The target is a DUF4128 domain-containing protein from Pseudomonas.

Target sequence: MSDRVIRSLFEMRLKAWADARLPKLPIAFEDVAFTPPPGDATYLKVYLLPGNTDSEDLEGKHTSYRGVLQVSIVTKAGSGRGAAGLIAEELAALYPNNLELQKPEPGKEPFSVYIRSPMTTAPAIQGDSTSSLPVSFQYRADTW

Starting minibinder sequence: SLEEFEAKMMNAMWDFRVELSVIMEAFRSQFAKLFKKMREEGVTPELKEELKALTNKMIEVLGDFFSKHGNRFRAILDEFLASN

Structure prediction before any mutation:
């Protein structure tokens, strides 16, 4: 339940940003059919990686949802290091540490998810024709 | 029911506000970078073409955004009126 809401909040933000960008960045969402753009066009892959889900109180009312959102920046192999790096900087600005995203709950407090780490860049993964630069951050949401 | 309509409409209005905020910040950032280039390099023909392209992109994106959410609001209303 909450992973679906968390995914939606992050993905909606990413899509709004990517669609407004010139040039537009196509996004491969998890478990959604995606055709890579032709040739050497850059695109993104998005993954929600849920971690532990804990009940933190003795009454079983408090649940903590933790995990990682990963975005992989897919570029043409050999296109140089600057293109993916610039996109990574933009993604870090889109998802800053301590960002709060909310979904309203009628008659209740809004459901909130927080970014709990600065965006981290991993080493690029080289394929035959593409290079994939993973960026990620940790998140946390609590329900009471 | 009225409760369902209220919930759907309030969520749609919230999504509208949040998505618009992201869209406008994305354009603000892109325009800011372009204006910085123009101050540093002058208003060259190449930068004029970039400004035209970015402005046209903003008009297109905002048009699509308002159409999408307008259709969503209408669908929520139509669903409620059809069942009540």
């Amino acid at each position: 339940m909450s992973d679906r809401v968390i995914r939606s909040l992050f993905e909606m933000r990413l899509k709004a940003w990517a669609d407004a960008r010139l040039p537009k960045l196509p996004i491969a969402f998890e478990d959604v059919a995606f055709t890579p753009p032709p040739g050497d066009a850059t695109y993104l892959k998005v993954y929600l990686l849920p971690g532990n889900t804990d009940s933190e109180d003795l009454e079983g009312k408090h649940t903590s949802y933790r995990g990682v959102l990963q975005v992989s920046i897919v570029t043409k192999a050999g296109s140089g290091r600057g293109a993916a790096g610039l996109i990574a900087e933009e993604l870090a600005a889109l998802y800053p540490n301590n960002l709060e995203l909310q979904k309203p709950e009628p008659g209740k407090e809004p459901f909130s998810v927080y970014i709990r780490s600065p965006m981290t860049t991993a080493p690029a993964i080289q394929g035959d024709s593409t290079s994939s630069l993973p960026v990620s951050f940790q998140y946390r949401a609590d329900t009471w | 029911s009225l409760e369902e309509f209220e919930a759907k409409m309030m969520n749609a209005m919230w999504d509208f506000r949040v998505e618009l905020s992201v869209i406008m910040e994305a354009f603000r950032s892109q325009f800011a970078k372009l204006f910085k280039k123009m101050r540093e390099e002058g208003v060259t023909p190449e930068l004029k073409e970039e400004l035209k392209a970015l402005t046209n992109k903003m008009i297109e994106v905002l048009g699509d955004f308002f159409s999408k959410h307008g259709n969503r609001f209408r669908a929520i209303l139509d669903e409620f009126l059809a069942s009540n």

All structures and outcomes described here come from computation, and none has been measured in an experiment.

## Variant 1: p.Phe27Ile

Phe27, in the binder's first helix, rests against target Ala20. What does p.Phe27Ile do?

Prediction: Predicted affinity rises sharply, and this becomes the working design. Ile27 makes no lasting target contact, but binder Ile23 and Lys57 now reach Ala20. Removing the ring may let these residues settle closer to the target.

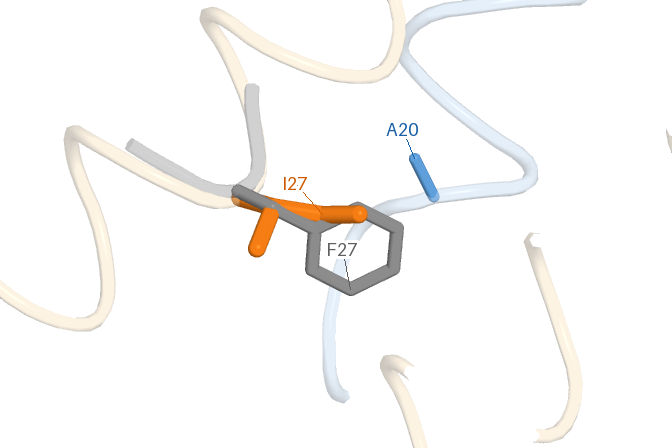
Binder p.Phe27Ile beside target Ala20, with the old side chain in gray, the new one in orange and the target in blue. These views use one predicted model apiece and draw its polar contacts as dashes; the text follows the consensus of the predictions, so the two can differ.

## Variant 2: p.Lys57Glu

Lys57, in the binder's second helix, hydrogen-bonds to the backbone of target Asp19 and touches Ala20 and Leu22. What follows when p.Lys57Glu reverses its charge?

Prediction: Predicted binding is greatly reduced, so lysine stays. No reliable bound arrangement emerges. Glutamate cannot donate a hydrogen bond to a backbone carbonyl, and target Asp19 may also repel it.

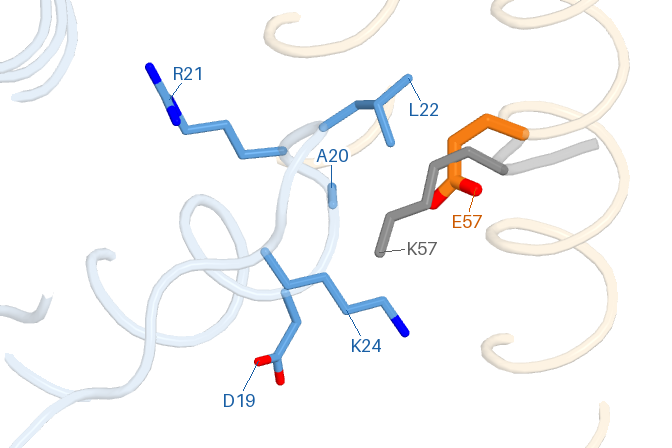
Binder p.Lys57Glu with target residues Asp19 to Leu22 and Lys24.

## Variant 3: p.Lys57His

How does p.Lys57His fare, replacing the same lysine beside target Asp19, Ala20 and Leu22 with a ring?

Prediction: It comes out ahead in the prediction and joins the working design. His57 hydrogen-bonds to the backbone of target Asp19, Ala20 and Arg21, and lies against Leu22 and Lys24. A compact, largely neutral hydrogen-bond donor probably suits the backbone exposed where this target helix ends.

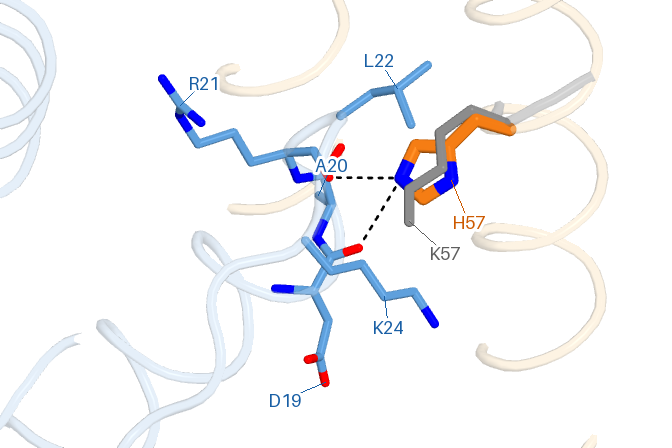
Binder p.Lys57His with target residues Asp19 to Leu22 and Lys24.

## Variant 4: p.His57Arg

Binder His57 now bonds to the target backbone from Asp19 to Arg21. What happens with another donor, p.His57Arg?

Prediction: Predicted affinity falls steeply, and histidine is retained. Arginine keeps the bonds to target Asp19 and Arg21, loses the one to Ala20, and brings its positive charge near Lys24. Repulsion and a poorer backbone fit are likely causes.

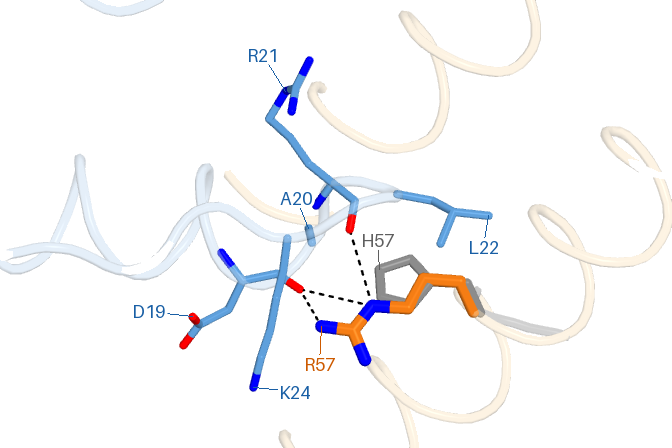
Binder p.His57Arg with target residues Asp19 to Leu22 and Lys24.

## Variant 5: p.Glu19Asp

Glu19, in the binder's first helix, leans on target Met12. Does shortening it through p.Glu19Asp matter?

Prediction: The substitution is expected to hurt and is set aside. The new aspartate only grazes target Met12 and Ala16. Since the charge is the same, glutamate's extra methylene probably supplies useful reach toward the methionine.

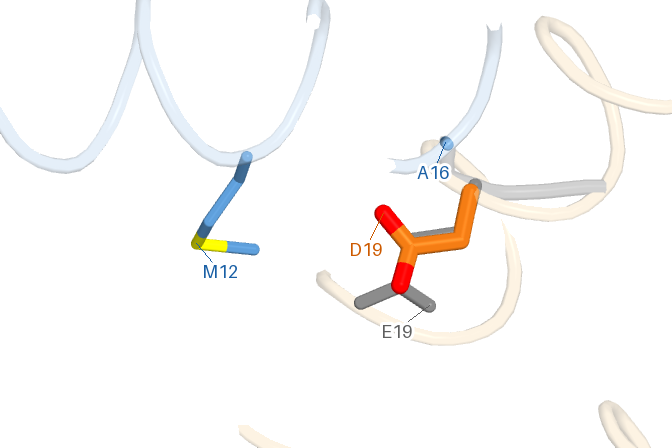
Binder p.Glu19Asp with target Met12 and Ala16.

## Variant 6: p.Asn11Leu/p.Trp14His/p.Ile27Phe

In the binder's first helix, Asn11 and Ile27 brush target Pro104 and Ala20, respectively. Binder Trp14 lies against target Gln102 and Pro104 and hydrogen-bonds to the Gln102 backbone. What comes of p.Asn11Leu/p.Trp14His/p.Ile27Phe?

Prediction: Predicted binding is essentially unchanged, and the working design stands. Leu11 settles against target Pro104 and Phe27 against Ala20. His14 keeps the hydrogen bond and the proline contact but loses the packing against Gln102. Gains and losses may cancel, though the individual effects cannot be separated.

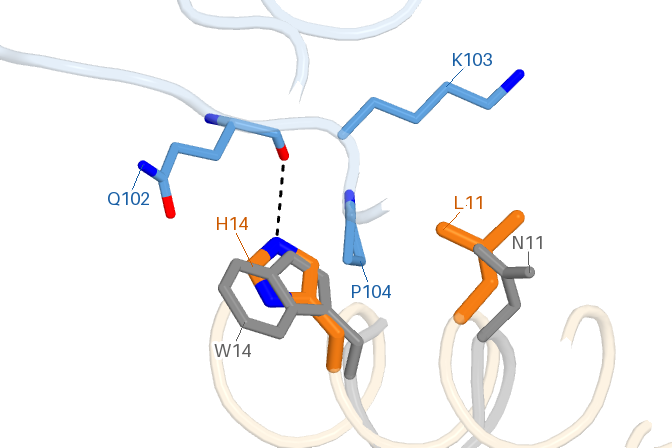
Binder p.Asn11Leu/p.Trp14His with target Gln102, Lys103 and Pro104.

## Variant 7: p.Ala53Met

Ala53, in the binder's second helix, only just reaches target Leu22. What does a longer side chain, p.Ala53Met, bring?

Prediction: The variant comes out about level in the prediction and is not adopted. Methionine makes similarly marginal contact with Leu22, suggesting that its added length buries little target surface.

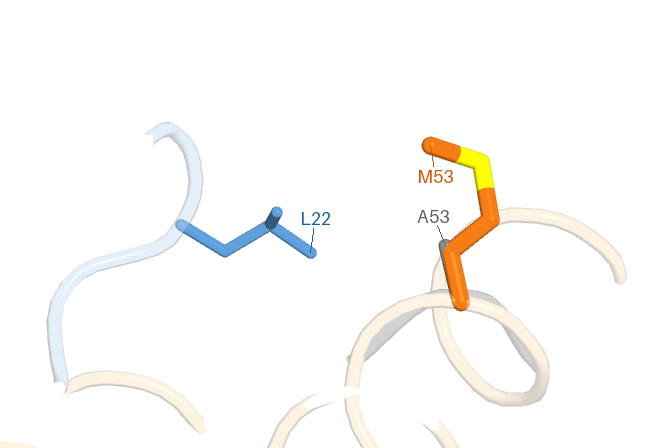
Binder p.Ala53Met with target Leu22.

## Variant 8: p.Ala53Ile

What if p.Ala53Ile puts a branched side chain where that alanine skims target Leu22?

Prediction: Predicted affinity hardly moves, so alanine remains. Isoleucine also only skims Leu22. Binder His57 gains packing against target Ala20 while losing its bond to the Asp19 backbone. Position 53 seems too peripheral for either larger residue to matter much.

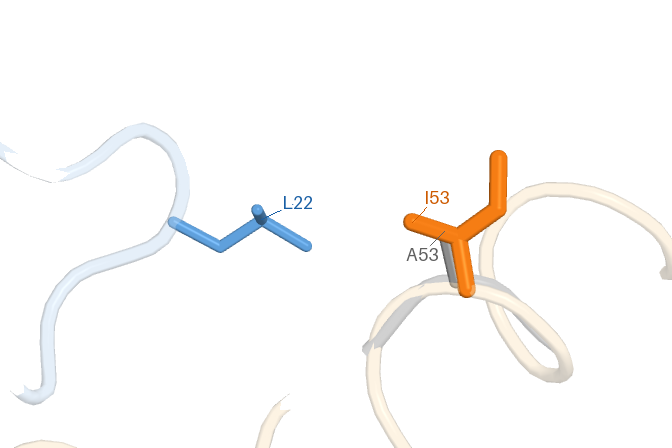
Binder p.Ala53Ile with target Leu22.

## Variant 9: p.Asn11Leu/p.Trp14His/p.His57Arg

Binder Asn11 grazes target Pro104, Trp14 engages target Gln102 and Pro104, and His57 bonds to the target backbone from Asp19 to Arg21. How does p.Asn11Leu/p.Trp14His/p.His57Arg compare?

Prediction: It finishes far behind in the prediction and is dropped. Leu11 and His14 both contact Pro104, and the Gln102 hydrogen bond survives. Arg57 loses the bond to target Ala20 and sits near the like charge of Lys24, while binder Glu19 leaves target Met12. Arginine is the likeliest cause, given its large predicted cost alone.

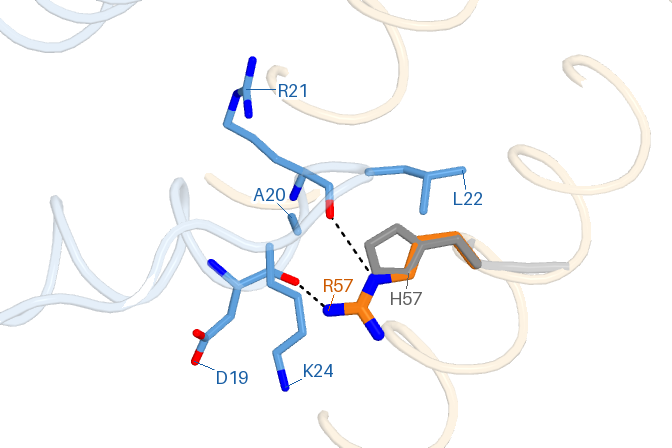
Binder p.His57Arg with target residues Asp19 to Leu22 and Lys24.

## Variant 10: p.His57Trp

Besides making its backbone bonds, binder His57 nestles against target Leu22 and Lys24. What is the effect of a larger ring, p.His57Trp?

Prediction: It is expected to hurt badly, and the working design keeps histidine. The variant cannot be placed on the target with confidence, so its contacts are unknown. Tryptophan may be too bulky to aim its single ring NH at the backbone that histidine reaches.

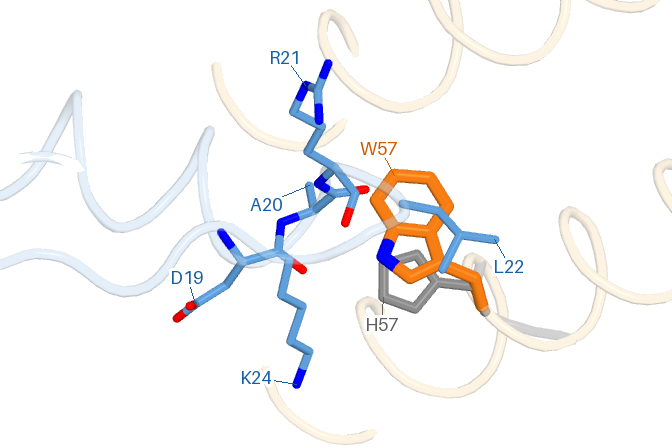
Binder p.His57Trp, overlaid on the working design's pose, with target residues Asp19 to Leu22 and Lys24.

## Variant 11: p.Ala7Gly/p.Asn11Phe/p.Leu54Gln

Binder Ala7 and Asn11 lightly touch target Pro106 and Pro104, respectively, while Leu54 in the binder's second helix rests on target Leu22. Where does p.Ala7Gly/p.Asn11Phe/p.Leu54Gln lead?

Prediction: Predicted affinity falls a long way, and none of these substitutions is kept. Phe11 spreads across target Pro104, Glu105 and Pro106, and Gly7 still brushes Pro106, but Gln54 scarcely meets Leu22. Binder Gln30 loses its bonds to the backbone of target Ala20 and Leu22, and binder Glu19 parts from target Met12. A polar residue at a hydrophobic contact could be responsible, as could glycine loosening the helix, but no substitution is isolated here.

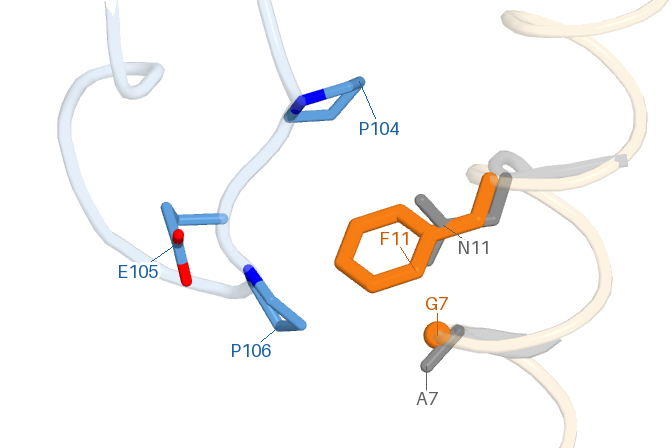
Binder p.Ala7Gly/p.Asn11Phe with target Pro104, Glu105 and Pro106.

## Variant 12: p.Ile23Val

Ile23, in the binder's first helix, sits against target Ala20. What happens when p.Ile23Val trims it by one carbon?

Prediction: Predicted binding is reduced, so isoleucine stays. Valine touches both target Ala16 and Ala20. Binder His57 gains packing on Ala20 but loses its bond to target Asp19, hinting that the smaller residue shifts the binder at the expense of hydrogen-bond geometry.

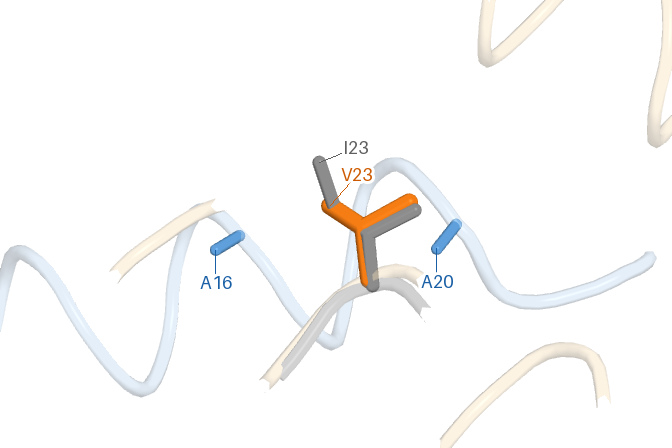
Binder p.Ile23Val with target Ala16 and Ala20.

## Variant 13: p.Asn11Leu/p.Ser21Gln/p.Ile27Phe

Along the binder's first helix, Asn11 brushes target Pro104, Ser21 has no regular target partner, and Ile27 skims target Ala20. What does p.Asn11Leu/p.Ser21Gln/p.Ile27Phe do?

Prediction: Predicted binding is improved, and all three substitutions enter the working design. Leu11 lies against Pro104 and Phe27 against Ala20, which binder Ile23 no longer contacts. Gln21 finds no steady partner on the target.

Variant 6, which came out level, shares Leu11 and Phe27 but has His14 and Ser21. Keeping Trp14, or glutamine's greater tendency to form a helix, may explain the difference. Neither can be credited alone, and the contacts do not explain why Phe27 is accommodated here when replacing it earlier gave a large predicted gain.

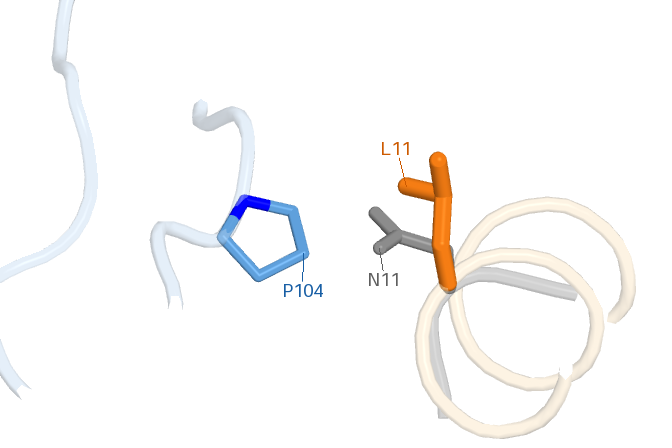
Binder p.Asn11Leu with target Pro104.

## Variant 14: p.Gln30Ile

Gln30, in the binder's first helix, hydrogen-bonds to the backbone of target Ala20 and Leu22 and lies along Arg21. How does the nonpolar substitution p.Gln30Ile fare?

Prediction: It comes out far behind in the prediction, and glutamine is kept. Isoleucine touches Ala20 and Arg21, but its side chain cannot form hydrogen bonds. Binder Ala26 and His57 gain packing against target Trp17 and Ala20, while binder Leu11, Val22 and Leu54 lose target Pro104, Trp17 and Leu22, respectively. Glutamine's bonds probably help align the whole interface.

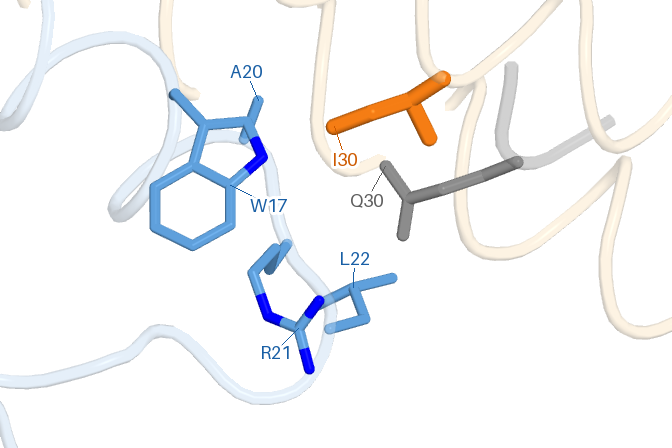
Binder p.Gln30Ile with target Trp17, Ala20, Arg21 and Leu22.

## Variant 15: p.Val22Ala

Val22, in the binder's first helix, sits among target Arg13, Ala16 and Trp17. What results from p.Val22Ala?

Prediction: Predicted affinity falls sharply, leaving valine in the working design. Alanine touches the same residues, and new contacts form from binder Met10 to target Pro104 and from binder Asp15 and Val18 to target Met12. However, binder Gln30 and His57 lose their respective bonds to target Ala20 and Asp19, and binder Leu54 leaves target Leu22. Alanine may underfill the site and let the binder tilt.

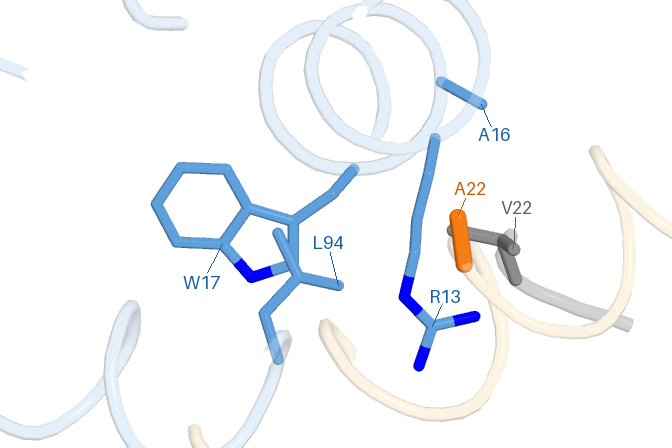
Binder p.Val22Ala with target Arg13, Ala16, Trp17 and Leu94.

## Variant 16: p.Val61Trp

Val61, in the binder's second helix, contacts target Ala20. What happens when p.Val61Trp offers a broader hydrophobic surface?

Prediction: Predicted binding is strongly reduced, and valine remains. No dependable model of the complex results. The indole ring probably lacks room where both binder helices converge on Ala20.

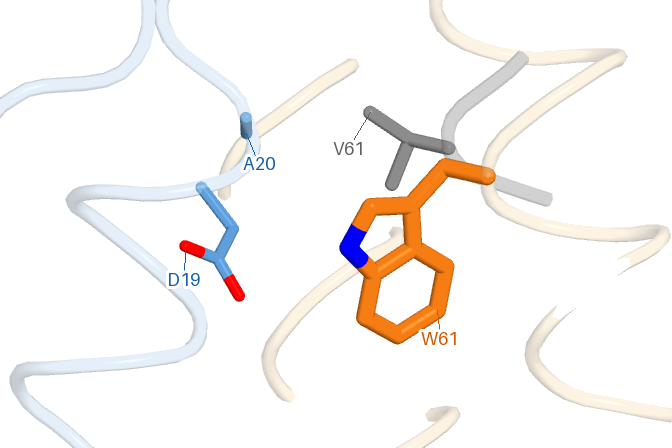
Binder p.Val61Trp with target Asp19 and Ala20.

## What does this target want from a binder?

The best design overall is variant 13, with predicted binding far better than the starting design's and a confidently modelled interface. Because position 27 returns to phenylalanine, its net change is p.Asn11Leu/p.Ser21Gln/p.Lys57His.

Final sequence: SLEEFEAKMMLAMWDFRVELQVIMEAFRSQFAKLFKKMREEGVTPELKEELKALTNHMIEVLGDFFSKHGNRFRAILDEFLASN

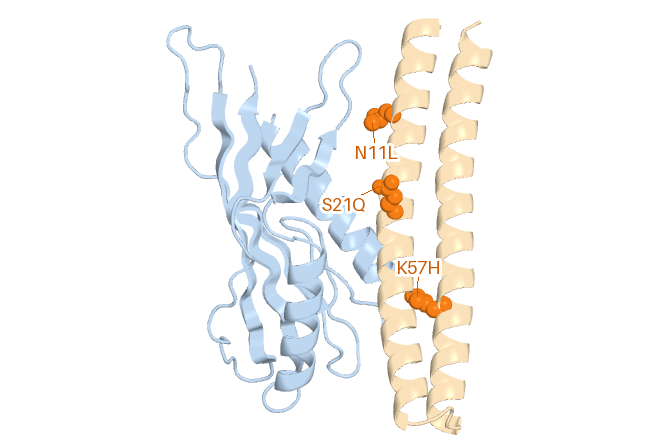
The final complex, with the target in pale blue, the binder in pale orange and the side chains that differ from the start as orange spheres.

The predictions favor hydrogen bonds to the target backbone from Asp19 to Leu22, supplied by binder Gln30 and His57. Around these they favor closely fitted hydrophobic binder residues: Val22 against target Arg13, Ala16 and Trp17, Leu54 against target Leu22, and Val61 against target Ala20. At a second patch, binder Trp14 bonds to the backbone of target Gln102 and joins Leu11 on target Pro104, although neither position is tested alone.

In the backgrounds tried, the predictions prefer glutamate to aspartate at binder position 19 and isoleucine to valine at 23. The choice at 27 may depend on the surrounding sequence, and extra bulk at 53 makes little difference. They argue against glutamate, arginine or tryptophan at 57, giving up the hydrogen bonds at 30, shrinking the valine at 22, and placing a large ring at 61.